The starting design is a helical minibinder of 72 residues, set against the β-sheet face of a cold shock domain-containing protein from an Actinomycetes bacterium. All structures and binding outcomes here are computed predictions, and none has been measured in an assay.

Target sequence: MKGVMLWFDEAKDYGFILTEDEERLYVNRDGFVDGAPVGRCARLPVRLMVAERDGRRMATEVSLVSEEPHGRARRRSTAIRASWR

Starting design: SLEAQRYADMATRLYEIGERDGELDKYRPAIPAAVDAMFGDKRAKRELRRLFRELAKEHSEVRRLFEKFFGQ

Computed backbone of the complex, before any changes:
């Protein structure tokens, strides 16, 4: 499923994701495929699975979604224009 | 559950305020309590209310959130 990062506390190794269903899911460092985000991560898009253990829902297999799929529009040509100098 | 989502919202709001204002260390004790309360820890629910009330004395934004979450 899809969601966005709300926050991740690097000192405590947990945070929350807001899913597309408007659920706030707990996530810890072990829930990330390629490691937790470093620094400010609010609103970064993610893909995730929901794990349920002892009736507790949390995010697992979390990965940051590539910024390319919807950022490929004409705005990429603005960077090309800047580079012709 | 709806109750667990309220505790998750509390943790998120406290983190956002602390990060925005550069005072995370002040709010961090309440955040783990909110997470534990989300998972059903009854002692954590009482601790969260107490800590949140103390923070609310000093911050009108936190006071509004306290009233929202605890019905005051």
């Amino acid at each position: 499923m899809k969601g966005v990062m709300l926050w991740f506390d690097e000192a405590k190794d947990y945070g929350f994701i807001l899913t597309e269903d408007e659920e706030r899911l707990y996530v810890n460092r072990d829930g990330f495929v390629d490691g937790a985000p470093v620094g400010r991560c609010a609103r970064l898009p993610v893909r995730l699975m929901v794990a349920e253990r002892d009736g507790r829902r949390m995010a697992t297999e979390v990965s940051l979604v590539s910024e390319e799929p919807h950022g490929r529009a004409r705005r990429r040509s603005t960077a090309i224009r800047a580079s012709w100098r | 559950s709806l109750e667990a989502q309220r505790y998750a919202d509390m943790a998120t709001r406290l983190y956002e305020i602390g990060e925005r204002d550069g005072e995370l260390d002040k709010y961090r004790p309440a955040i783990p309590a909110a997470v534990d309360a989300m998972f059903g820890d009854k002692r954590a629910k009482r601790e969260l209310r107490r800590l949140f009330r103390e923070l609310a004395k000093e911050h009108s934004e936190v006071r509004r959130l306290f009233e929202k979450f605890f019905g005051q």

Two binder helices cover a patch of target aromatics. On helix 1, Gln5 lies against target Glu23 and Arg24 and hydrogen bonds to the Arg24 backbone. Binder Ala8 meets target Phe16 and Arg24, and binder Asp9 forms a salt bridge with that arginine. Further along, Thr12 hydrogen bonds to target Trp7, while Tyr15 rests on target Trp7 and Asp9.

On helix 2, Arg28 pairs with the target's Asp9 and leans on its Lys12. Binder Ile31, Val35, Met38 and Phe39 then form a hydrophobic stripe across target Trp7, Tyr14, Phe16 and Tyr26, with Phe39 also reaching target Arg56. This design is the first template, meaning the best design so far, from which a variant is made and against which it is judged.

## Variant 1: Q5R+R28K

Q5R+R28K seems to hurt predicted binding. In the template, Gln5 hydrogen bonds to the target backbone and Arg28 pairs with target Asp9. The variant cannot be placed reliably on the target, so its new contacts are unknown. Either mutation could disturb a polar anchor, but their effects cannot be separated.

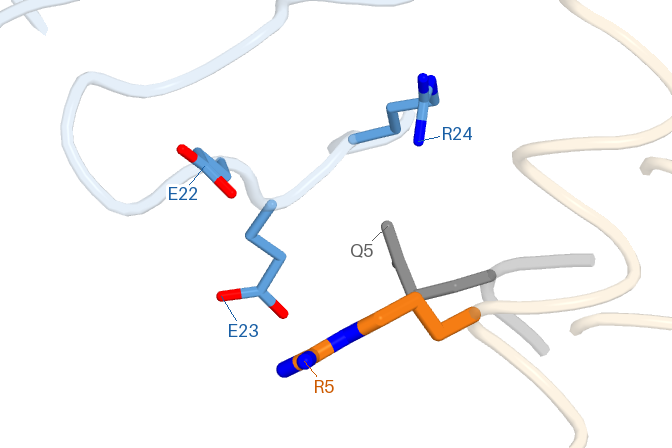
Q5R beside target Glu22, Glu23 and Arg24, with the old side chain in gray, the new one in orange and target residues in blue. In every panel, a dashed line is a polar contact in that particular model; the text counts only contacts that most of the models share.

## Variant 2: T12D

In terms of modelled binding, the T12D variant is impaired. Binder Thr12 both touches target Trp7 and hydrogen bonds to it, whereas the aspartate variant has no dependable docked position. A likely reason is the cost of stripping water from a carboxylate to press it against an aromatic ring.

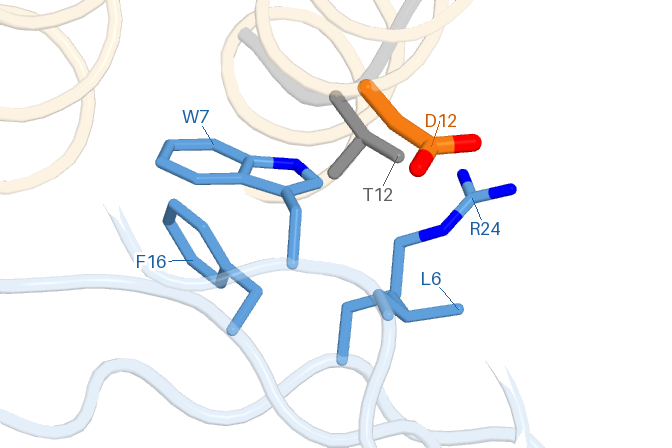
T12D with target Leu6, Trp7, Phe16 and Arg24.

## Variant 3: D9N

With D9N introduced, the binder's predicted affinity holds steady. Asn9 still lies against target Arg24 but gives up the salt bridge, which suggests that this charge pair contributes little overall. The template keeps its aspartate.

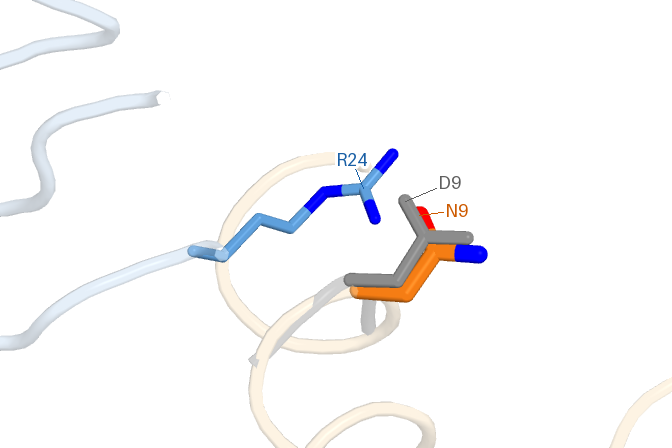
D9N next to target Arg24.

## Variant 4: Q5V

In the prediction, Q5V appears to compromise binding. Valine is too short to match the reach of Gln5, and its side chain cannot hydrogen bond to the backbone of target Arg24. Losing that bond is a plausible cause, although no trustworthy complex emerges to confirm it.

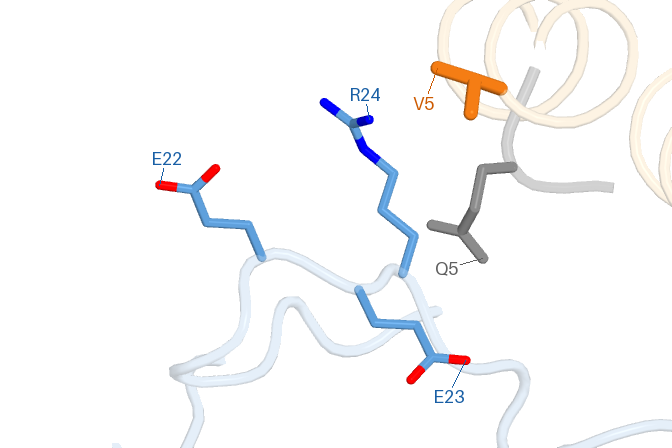
Q5V alongside target Glu22, Glu23 and Arg24.

## Variant 5: Y15N

The binder bearing Y15N is expected to hold the target less well than the template does. Tyr15 spreads a broad ring over target Trp7 and Asp9, and with asparagine the binder's placement becomes uncertain. The small amide probably cannot replace that surface.

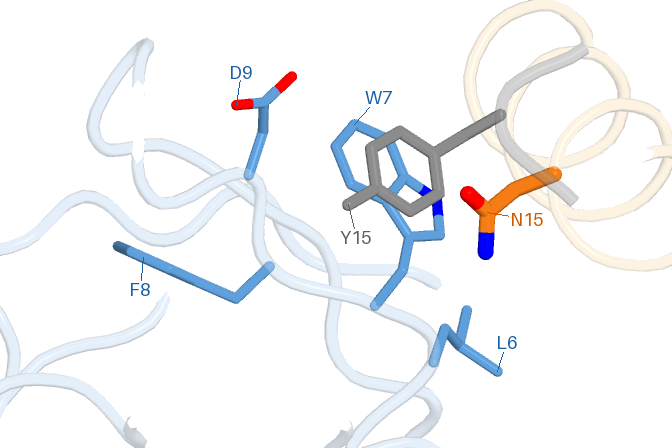
Y15N with target Leu6, Trp7, Phe8 and Asp9.

## Variant 6: D9E

D9E seems to help predicted binding. Binder Glu9 stays against target Arg24, though without the salt bridge that aspartate makes, so the contacts do not explain the gain. Glutamate generally suits a helix better and may steady helix 1. D9E is carried into the template.

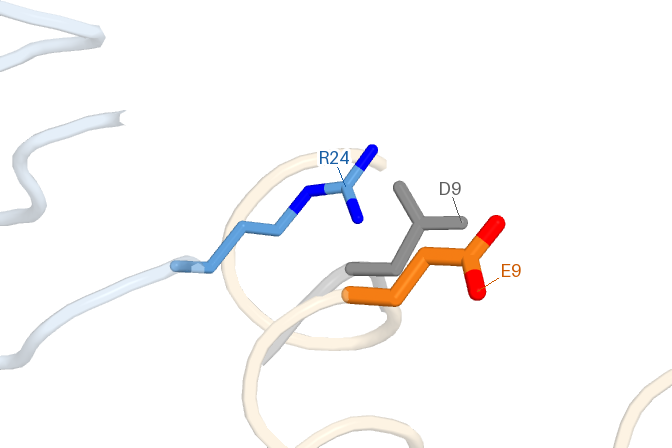
D9E beside target Arg24.

## Variant 7: L2S

As for computed binding, the L2S variant is essentially unchanged. Position 2 sits at the start of binder helix 1, where neither leucine nor serine makes lasting contact with the target. The mutation is not taken up here.

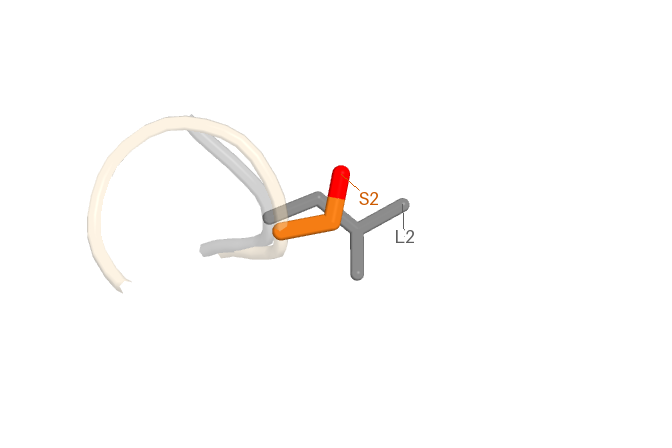
L2S, with no target residue near enough to be drawn.

## Variant 8: T12D+R63A

With T12D+R63A introduced, predicted affinity falls sharply. The threonine that engages target Trp7 is gone, and no convincing bound arrangement is found. Binder Arg63, on helix 4, has no regular target partner in the template. T12D is already unfavorable alone, but the template has since changed, so the larger drop cannot simply be assigned to R63A.

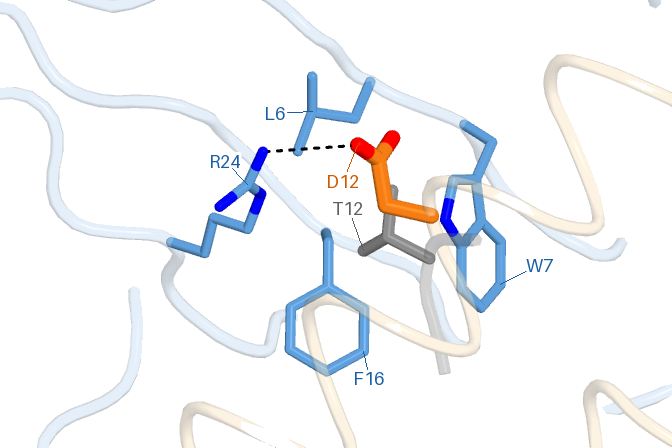
T12D among target Leu6, Trp7, Phe16 and Arg24.

## Variant 9: I31Y

By the calculation, I31Y appears to boost binding. On binder helix 2, Ile31 touches target Trp7 and Tyr14. Tyrosine keeps the Trp7 contact and trades the other for a hydrogen bond to target Asp9. A ring with a polar tip plausibly suits this border between aromatic and charged surface. I31Y joins D9E in the template.

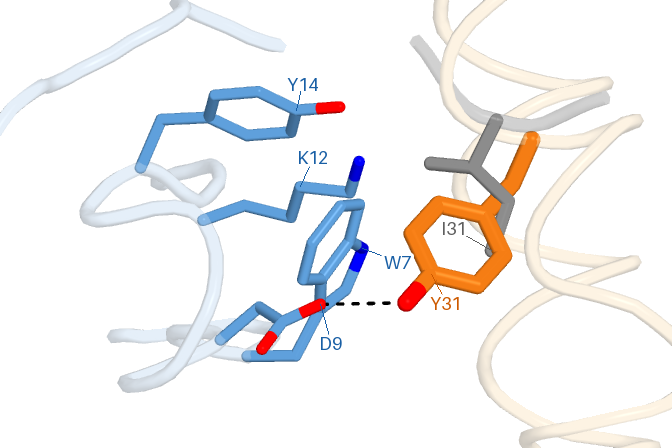
I31Y with target Trp7, Asp9, Lys12 and Tyr14.

## Variant 10: L2S on the Tyr31 template

The binder bearing L2S is predicted to grip the target better than the template does. Residue 2 again has no persistent target contact before or after, so the interface offers no explanation. Since the same mutation is neutral in variant 7, its benefit may depend on the surrounding sequence or reflect variability in the prediction. Ser2 is carried forward.

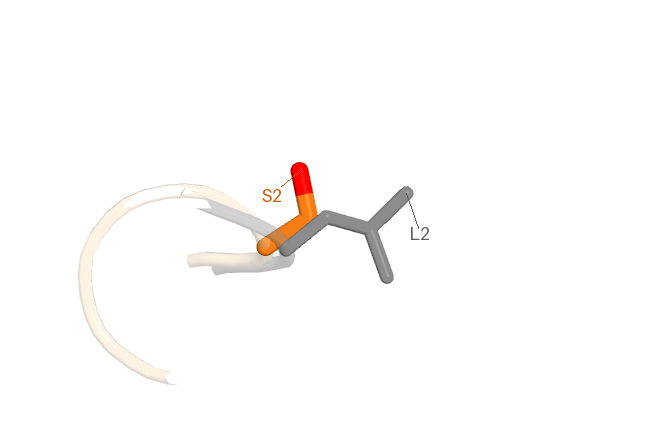
L2S on the binder, with no target residue within drawing distance.

## Variant 11: A8R+P32I

A8R+P32I seems to hurt modelled binding badly. In the template, Ala8 is tucked against target Phe16 and Arg24, while Pro32 only grazes target Lys12 and Tyr14. The variant has no well-defined seat on the target. An arginine at position 8 could crowd the interface and repel target Arg24, but neither mutation is tested alone.

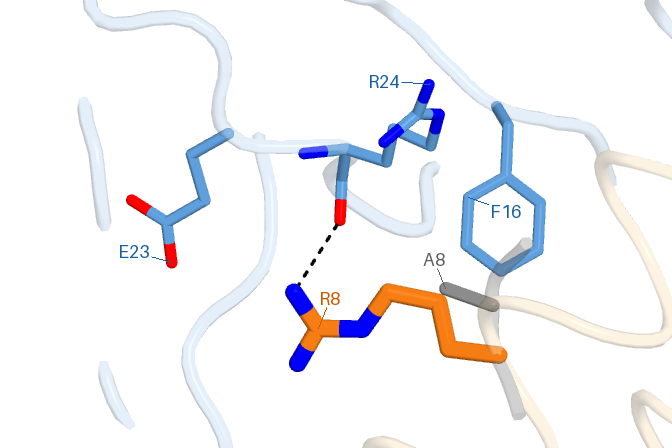
A8R facing target Phe16, Glu23 and Arg24.

## Variant 12: Y31I+P32G

In predicted binding, the Y31I+P32G variant is improved. The restored Ile31 gives up the hydrogen bond to target Asp9 and again touches target Trp7 and Tyr14. Gly32 just brushes target Tyr14, much as proline does.

Removing a proline may let helix 2 settle differently. The two mutations arrive together, but this sequence differs from variant 7 only by P32G, which indirectly points to the glycine. The template now carries L2S+D9E+P32G.

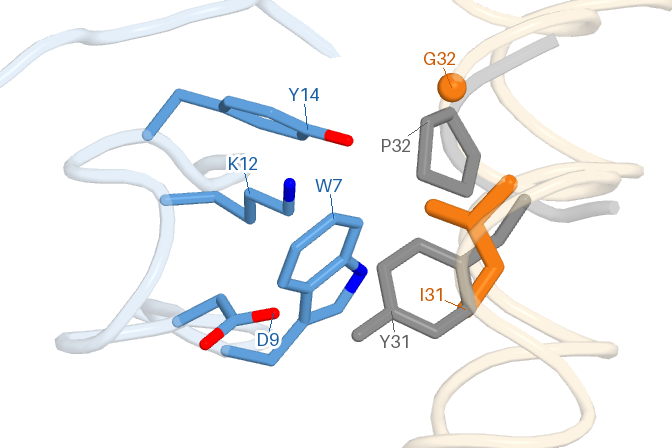
Y31I+P32G with target Trp7, Asp9, Lys12 and Tyr14.

## Variant 13: E9Y

With E9Y introduced, computed affinity stays about level. Tyrosine lies against target Arg24 as glutamate does, another sign that binder position 9 does not require a negative charge. Glu9 remains in the template.

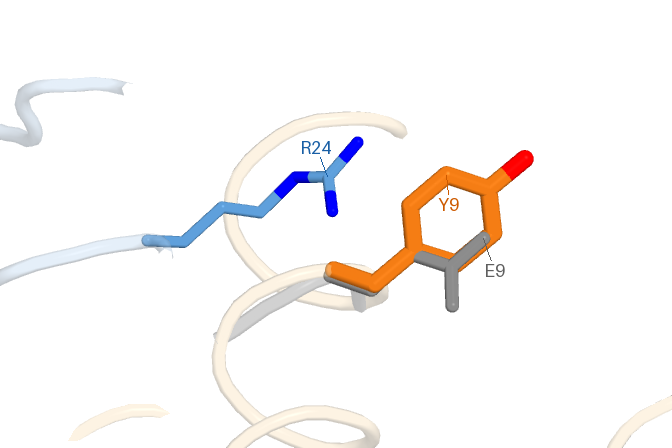
E9Y next to target Arg24.

## Variant 14: I31V

I31V appears neutral for predicted binding. The shorter valine still reaches target Trp7 and Tyr14, and binder Ala11 picks up a contact with target Phe16. The site seems to tolerate a little less bulk, and the template keeps Ile31.

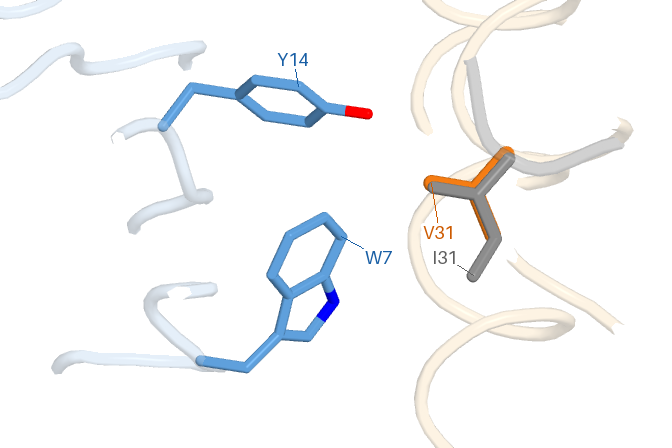
I31V beside target Trp7 and Tyr14.

## Variant 15: Q5M

The binder bearing Q5M is expected to bind more weakly than the template. Met5 keeps no stable hold on target Glu23 or Arg24, and the backbone hydrogen bond disappears. Binder Ala8 also loses target Arg24 and binder Phe39 loses target Met58, although binder Ala11 gains target Phe16. Methionine is about as long as glutamine, so the amide is probably what matters. Gln5 stays.

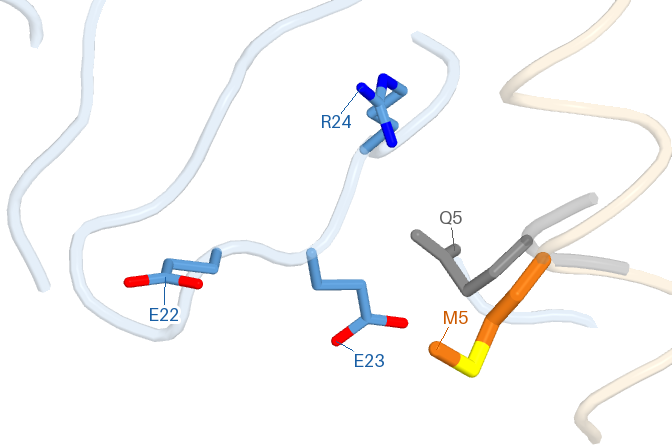
Q5M with target Glu22, Glu23 and Arg24.

## Variant 16: I31Q

I31Q seems to make little difference to modelled binding. Glutamine retains the contact with target Trp7 and replaces nonpolar contact at target Tyr14 with hydrogen bonds to that residue and to target Asp9. Meanwhile, binder Phe39 loses target Met58. The gains and losses may roughly cancel, and the template is unchanged.

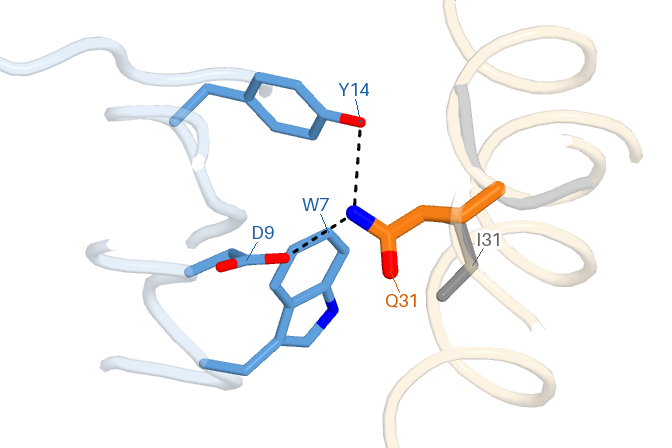
I31Q among target Trp7, Asp9 and Tyr14.

## The best design

The best design overall is variant 12, which differs from the start by L2S+D9E+P32G. It is predicted to bind far better than the starting design, and its interface is modelled with confidence.

Final design: SSEAQRYAEMATRLYEIGERDGELDKYRPAIGAAVDAMFGDKRAKRELRRLFRELAKEHSEVRRLFEKFFGQ

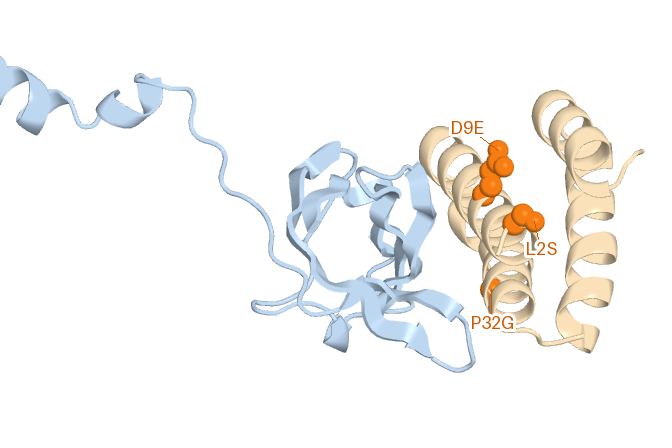
The whole final complex, with the target in pale blue, the binder in pale orange and the changes L2S, D9E and P32G as orange spheres.

## What this target wants

The predictions favor a binder that covers the target's exposed aromatics and secures the edges with polar contacts. On helix 1, that means a glutamine at position 5 to bond with the backbone of target Arg24, and a threonine at 12 and a broad ring at 15 against target Trp7. A small residue at 8 probably fits best over target Phe16.

On helix 2, hydrophobic Val35, Met38 and Phe39 cover target Tyr14, Phe16 and Tyr26, extending to target Arg56 and Met58. At the rim, binder Arg28 pairs with target Asp9, and binder Glu19 with target Arg40. These roles rest on the modelled structure, as none of these positions is mutated alone.

Other binder positions are more forgiving. Position 9 does well with glutamate or tyrosine, and position 31 accepts isoleucine, valine or glutamine, with tyrosine favored over isoleucine when Pro32 is present. Ser2 and Gly32 belong to the best design despite little or no target contact, so positions outside the core deserve attention too.

The predictions argue against replacing the amide at 5, placing aspartate at 12 or shrinking the ring at 15 to asparagine. Less certainly, they also disfavor a bulky positive side chain at 8.